User: The target is a bacterial CHC2-type zinc finger domain-containing protein: MKRFTQNDLFELRNHIPIDGLIENRLKMPAKLSEGHFRFLCPLCGEFQTATNPKTNLARCFRCEKNFNTIDMVMTCEKTTFVETVNILKTYRQKLKQGRRSPDSRNSIPDAFQRTENALEAQEEHK
My starting design is a 79-residue minibinder: MKYTAKEAYEKIKELLEKGKDFDELYEVFKILSKNKKSAEFLKDLAKEYKETGDKQLGEDILDIAKSYIRYSKYIVEEQ

Co-folded model of the target and the binder:
């Protein structure tokens, strides 16, 4: 019996920015075009794709299919669900330890908003 | 009363069409996801969907809801 809670899955779907997962962990070809993060669809091999920071979903418009972080890893790595959850848990820990992620933003994992924005950390008011 | 996951999903489709009672949406999202954070997240998305009229966001909300059904066999049930 697998022992994952819904909260575990919520964290993996929503606190791992899918743009960074695609580009830095999965090493998929990706580019910025017209303000969108375009990734190479793992099913059809086309760039008719985008991610949505509000949902943290990746969509291929040619396949008409959404991928959350779990879907993306399962598809790209051809892993089981359990293997995928473990991959994502490990990657999330690496984000928290070695790569600074502004997780003060509660539920918006957006690579465009992840820029080195230290304005709120620069409280020079004293 | 007992909702199956499919019944909760169909209720969500109905409530998103109506678009007026986000508290009811939250409760059905909570039944489907069995998770308060997920239900709050989906309620916030539904509010934005109704405010903006973004049809893709509406479809994405339904896809997220369906994913709870898809993954349910891997989850320890806590009730």
């Amino acid at each position: 019996m697998k022992r994952f809670t819904q909260n575990d899955l919520f964290e993996l779907r929503n606190h791992i920015p899918i743009d960074g997962l695609i580009e830095n962990r999965l090493k998929m070809p990706a580019k910025l075009s017209e303000g969108h993060f375009r990734f190479l669809c793992p099913l059809c091999g086309e760039f008719q794709t985008a991610t949505n920071p509000k949902t943290n979903l990746a969509r291929c418009f040619r396949c008409e299919k959404n991928f959350n972080t779990i879907d993306m890893v399962m598809t790209c790595e051809k892993t089981t669900f359990v293997e995928t959850v473990n991959i994502l848990k490990t990657y999330r820990q690496k984000l928290k330890q070695g790569r600074r992620s502004p997780d003060s933003r509660n539920s918006i994992p957006d690579a465009f908003q992840r820029t080195e924005n230290a304005l709120e950390a620069q409280e020079e008011h004293k | 009363m007992k909702y199956t996951a499919k019944e909760a999903y169909e209720k969500i489709k109905e409530l998103l069409e109506k678009g007026k009672d986000f508290d009811e949406l939250y409760e059905v999202f909570k039944i489907l996801s069995k998770n308060k954070k997920s239900a709050e997240f989906l309620k916030d998305l539904a509010k934005e969907y109704k405010e903006t009229g973004d049809k893709q966001l509406g479809e994405d909300i339904l896809d997220i809801a369906k994913s709870y059904i898809r993954y349910s066999k891997y989850i320890v049930e806590e009730q």
How does it sit?

Advisor: Every structure and outcome here is computed, with nothing measured in an assay. Binder helix 3 lies against target F10, N14, K54 and T55, while helix 4 runs past target L57, N66, R13 and F81. The loop after it pairs its backbone with target F4. Each mutant is compared with the baseline, the best design so far, and its swaps carry forward only if it improves on that.

User: Binder Y68 rests against target R13 and hydrogen-bonds to it. Is Y68→R a gain, a loss or neutral for binding?

Advisor: A predicted loss. The arginine still lies against target R13, but a hydrogen bond gives way to neighbouring positive charges, which probably repel.

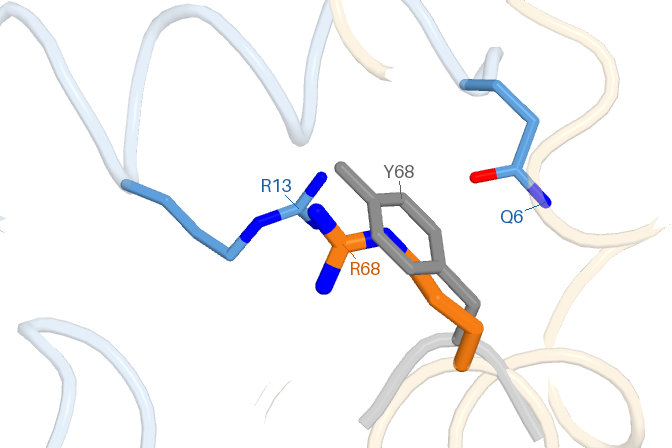
Y68→R near target Q6 and R13, with the old side chain gray, the new one orange and target residues blue. The close-ups each come from a single predicted structure, whose polar contacts are dashed; a bond that most other predictions lack is treated as absent in the text.

User: Binder I75 touches target Q6 and L9. If the baseline acquires I75→W, plus Y68→D beside target R13, which way does binding move?

Advisor: Downward, the prediction says. D68 forms a salt bridge with target R13, and W75 shifts to target F4 and T5. The charge pair may not repay the lost ring, or tryptophan may be too bulky.

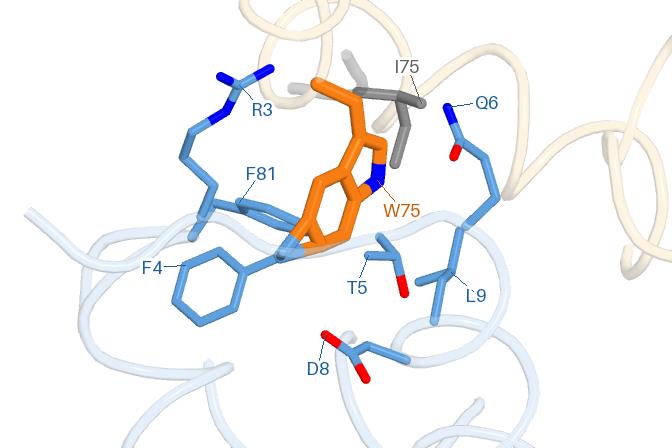
I75→W with target F4, T5, Q6 and L9.

User: Binder N35 leans on target Q6, and binder Q56 grazes target R59. What is the expected effect of N35→Y with Q56→K?

Advisor: They are expected to diminish binding. Y35 adds contact with target N7 and F10, while K56 only brushes target F61. However, binder K37 loses its salt bridge to target E11, and binder Y68 its hydrogen bond to target R13, which may outweigh the additions.

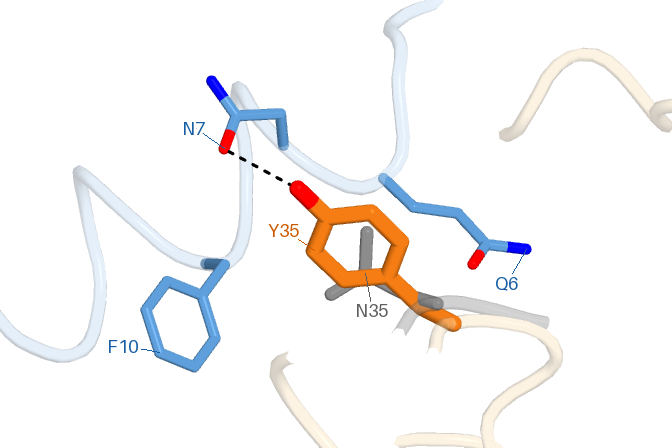
N35→Y with target Q6, N7 and F10.

User: Binder K34 skims target Q6, and binder Y74 sits against target F81. After K34→V and Y74→F, does the binder attach better?

Advisor: No, it is predicted to attach less well. V34 stays peripheral, while F74 adds target V82 and backbone hydrogen bonds to target R3 and F4. Binder I64 leaves target T55, but the contacts don't clearly explain the decline.

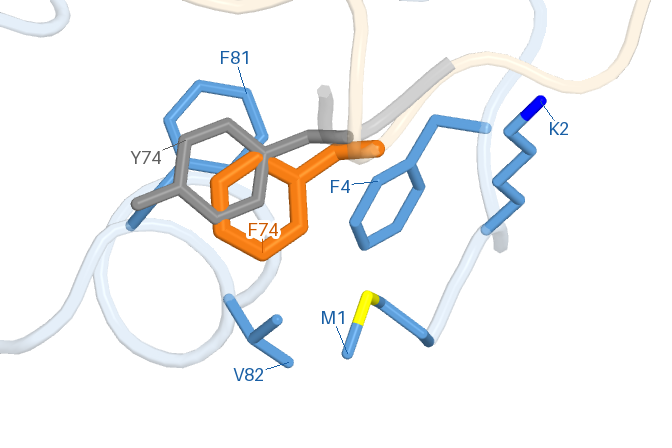
Y74→F with target F4, F81 and V82.

User: Binder D60 touches target L57 and hydrogen-bonds to target N66; binder E78 hardly reaches target T5. Does D60→V with E78→Q strengthen binding?

Advisor: No, predicted binding gets much weaker. The binder cannot be placed reliably, so there are no new contacts to read. Losing the polar grip of D60 is a plausible cause, though neither swap is tested alone.

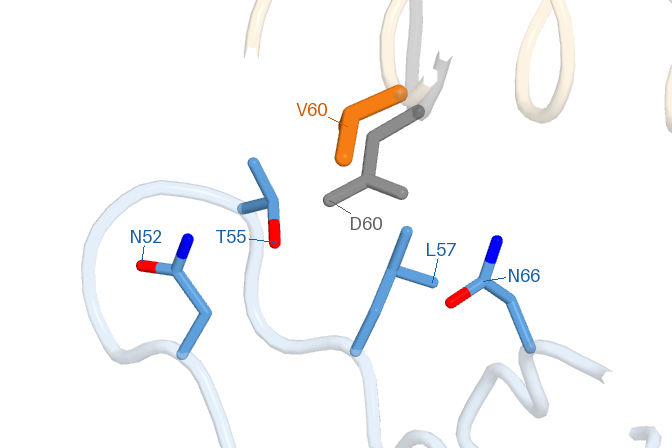
D60→V with target N52, T55, L57 and N66.

User: In the binder's end loop, I75 meets target Q6 and L9, while V76 touches target R3 and pairs with the target F4 backbone. True or false: I75→V with V76→I binds about as well as the baseline?

Advisor: False; the mutant is predicted to bind better and becomes the baseline. V75 lies on target T5 and Q6, I76 keeps the old contacts and adds packing against target F4, and binder Y74 reaches target V82. Moving one carbon's worth of bulk along the loop may seat it more snugly.

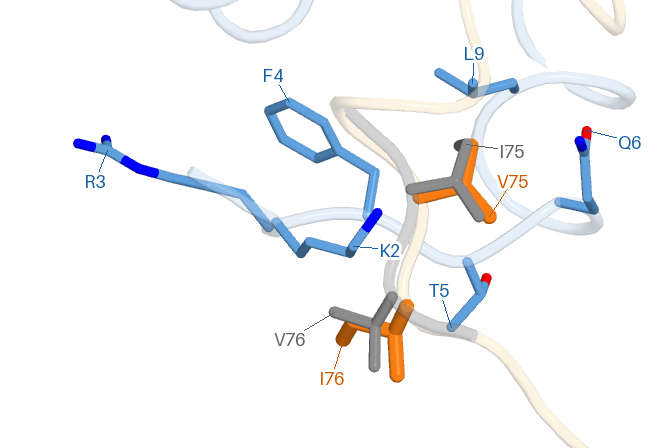
I75→V and V76→I with target R3, F4, T5 and Q6.

User: Binder Q56 now rests on target R59, and binder I76 on target R3 and F4. Is Q56→L with I76→K a gain, a loss or neutral?

Advisor: Neutral, as modelled, so the baseline stays. L56 moves to target F61, and binder E59 forms a salt bridge with target R59. K76 preserves the loop contacts, probably because its long carbon stem can pack and backbone pairing needs no particular side chain.

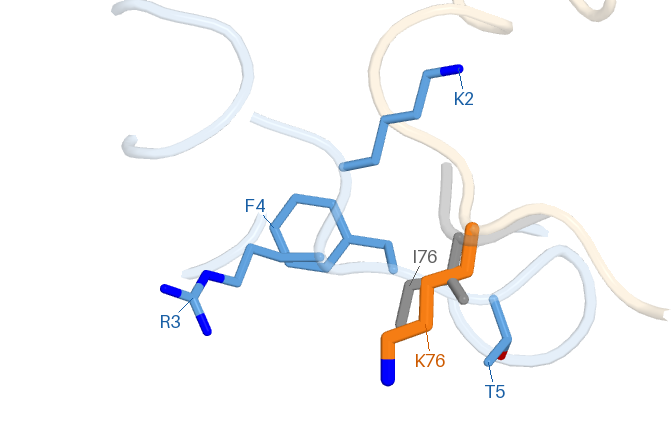
I76→K with target R3 and F4.

User: Binder E48 forms a salt bridge with target K54, and binder Y74 covers target F81 and V82 while bonding to the target F4 backbone. Where would E48→A with Y74→L send binding?

Advisor: Sharply downward, by prediction. A48 scarcely reaches target K54, L74 keeps only target F81, and binder I76 loses its backbone bond to target F4. Both smaller side chains give up contacts, so either could be responsible.

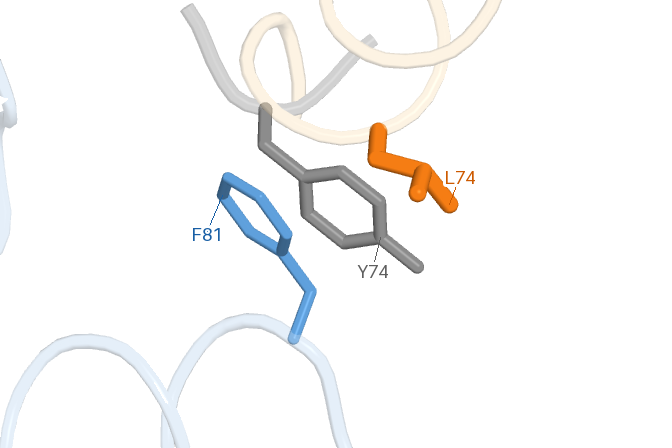
Y74→L beside target F81, with the old binder laid onto the new pose.

User: Binder S38 grazes target F10 and R13, and binder Y68 contacts target Q6 and R13. What should I expect from S38→W with Y68→E?

Advisor: Binding is expected to diminish greatly. W38 lies on target F10 and N14, and E68 forms a salt bridge with target R13. But binder F41 loses target F10, and binder K37 loses target E11. Tryptophan may crowd its neighbours, and an acid may again be a poor substitute for tyrosine.

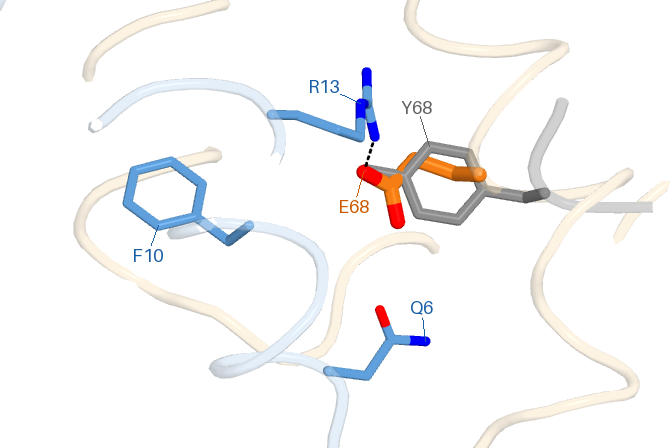
Y68→E with target Q6, F10 and R13.

User: Binder S72 has no consistent partner, while D60 holds target L57 and N66. Does the binder attach better after D60→K and S72→L?

Advisor: No, it is modelled to attach far less well, and in a different pose. K60 hydrogen-bonds to target N14 and the target T55 backbone, while L72 still finds no partner. Both mutants lacking D60 fare badly, suggesting that it helps position helix 4.

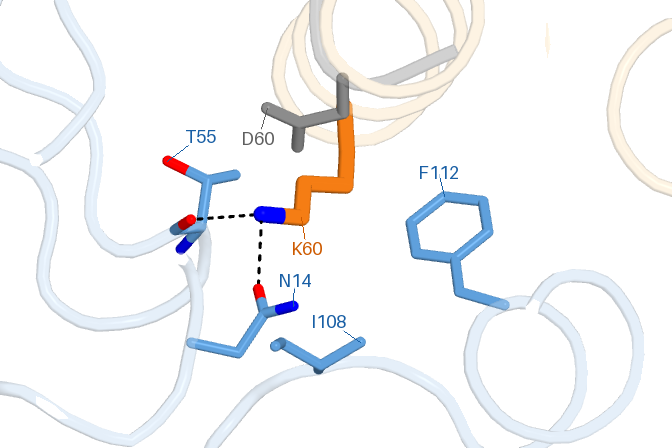
D60→K with target N14, T55 and F112, the old binder overlaid on the new pose.

User: Binder S33, in helix 2, only brushes target Q6 in the baseline. Does S33→T strengthen binding?

Advisor: Yes, predicted binding strengthens, and T33 joins the baseline. Its contact with target Q6 remains marginal, so the interface doesn't explain the gain.

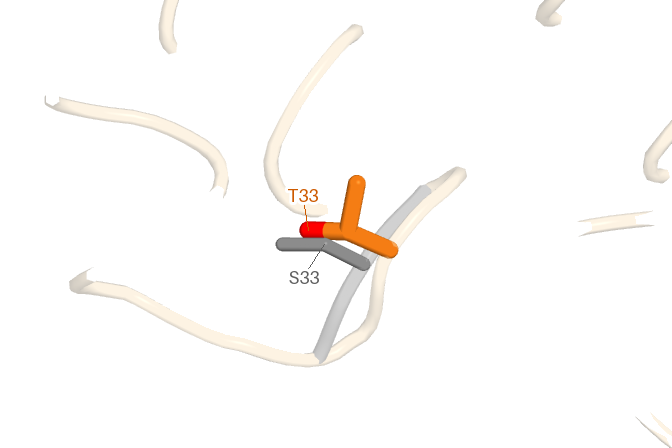
S33→T, with no target residue near enough to draw.

User: Binder D63 hydrogen-bonds to target N66, and binder R70 forms a salt bridge with target D71. True or false: D63→P with R70→M leaves binding about equal?

Advisor: False; the mutant is predicted to bind worse. P63 touches target N66 without the hydrogen bond, binder D60 loses its bond there too, and M70 hardly meets target D71. These polar losses probably matter, and proline may also strain helix 4.

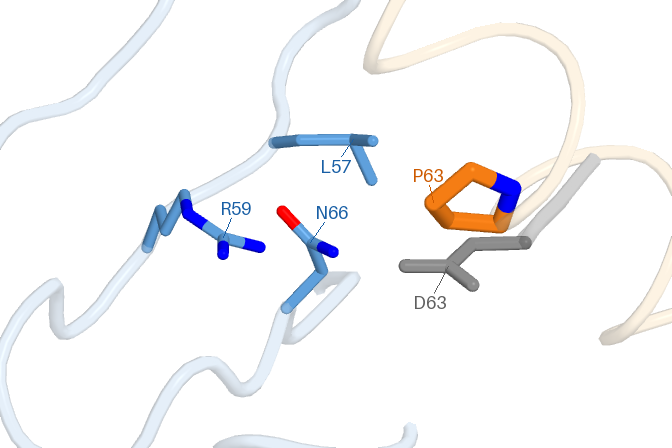
D63→P with target L57, R59 and N66.

User: Binder F41 lies against target F10 and N14. How would you label F41→V together with D63→H, which replaces a partner of target N66: gain, loss or neutral?

Advisor: A large predicted loss. V41 keeps only target F10. H63 touches target L57 and bonds to the target N66 backbone, but binder D60 trades target N66 for N52 and T55. Reduced packing and the rearranged hydrogen bonds could both contribute.

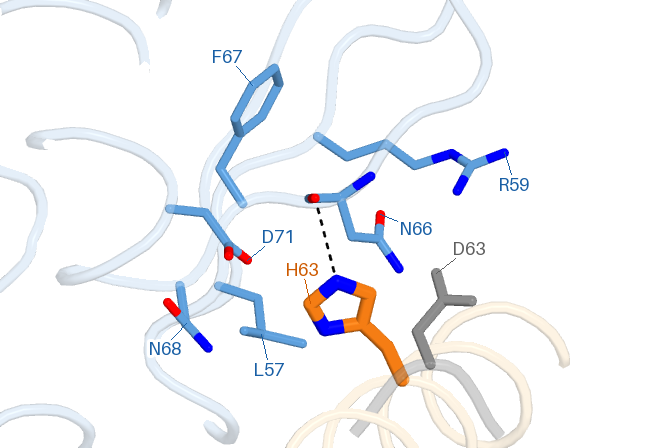
D63→H with target L57, R59 and N66.

User: Binder N35 touches target Q6 and hydrogen-bonds to target N7; binder Y71 touches target F81 and hydrogen-bonds to target D71. Which way would binding move with N35→H and Y71→D?

Advisor: Upward, as computed, and both swaps enter the baseline. H35 keeps the hydrogen bond and spreads over target Q6, N7 and F10. Binder D71 stays against target F81 and forms a salt bridge with target R13, this time with binder Y68 still present. Either swap, or both, could supply the gain.

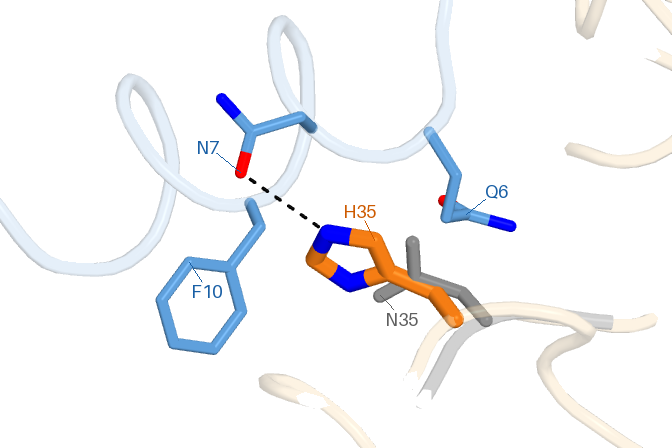
N35→H with target Q6, N7 and F10.

User: Binder S38 skims target Q6 and F10, and binder I76 rests on target R3 and F4. What is the expected effect of S38→V with I76→E?

Advisor: Much weaker binding is expected. E76 keeps its backbone bond but stops packing against target F4. V38 settles on target F10, while binder H35 loses that contact and binder K37 loses target E11. Crowding at position 38 and a less hydrophobic end loop are both plausible causes.

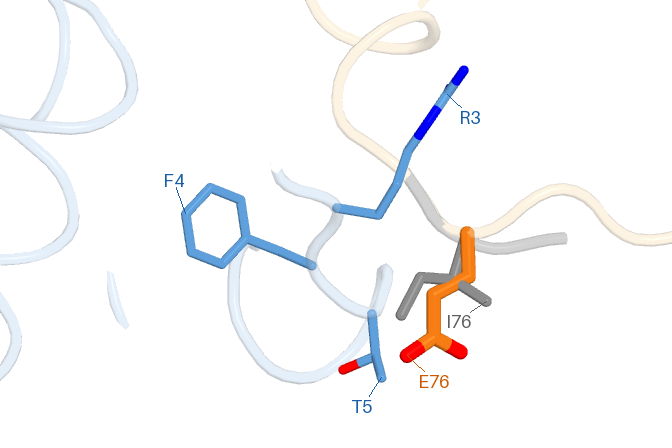
I76→E with target R3, F4 and T5.

User: Binder H35 covers target Q6, N7 and F10, and binder S38 sits at the edge of that patch. After H35→L and S38→M, does the binder attach better?

Advisor: No, it is predicted to attach far less well. L35 covers the same patch but cannot hydrogen-bond to target N7, and M38 presses on target F10. The missing bond may matter, as may the extra bulk at position 38.

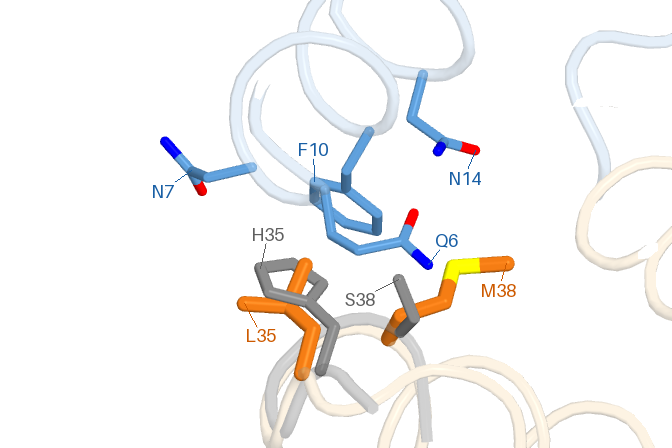
H35→L and S38→M with target Q6, N7, F10 and N14.

User: Which design comes out best overall?

Advisor: The one carrying S33→T, N35→H, Y71→D, I75→V and V76→I. It is predicted to bind far better than the start, with a confidently modelled interface. Its sequence is: MKYTAKEAYEKIKELLEKGKDFDELYEVFKILTKHKKSAEFLKDLAKEYKETGDKQLGEDILDIAKSYIRDSKYVIEEQ

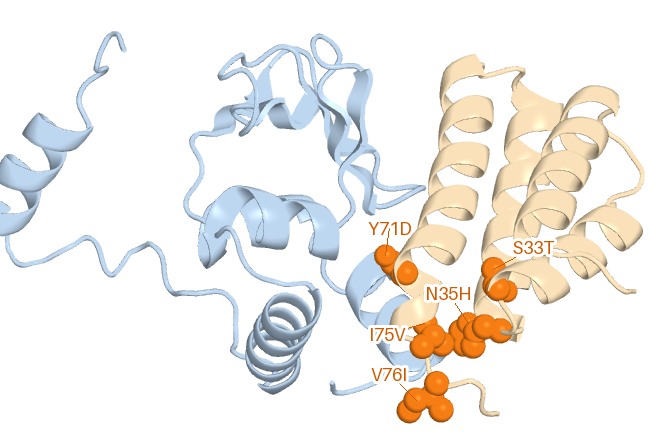
The whole final complex, with the target pale blue, the binder pale orange and side chains that differ from the start as orange spheres.

User: What does this target want from a binder?

Advisor: Around target R13, the predictions favor tyrosine at binder position 68 with an acid at 71. Along target Q6, N7 and F10, they favor a compact hydrogen-bonding ring at binder 35, threonine at 33, a small serine at 38 and aromatic F41. For the target's N-terminal stretch and F81, they favor binder Y74 followed by branched hydrophobic V75 and I76, with backbone pairing to target F4 intact, though lysine appears tolerated at 76.

They also favor keeping binder D60 and D63 on target N66, and the salt bridges from binder K37 and E48 to target E11 and K54. They disfavor a positive charge at binder 68, added bulk at 38, smaller aliphatic residues at 41 or 74, and replacing the aspartates at 60 or 63. Only Y68→R and S33→T are tested alone, so the other preferences are inferences from paired swaps and modelled contacts.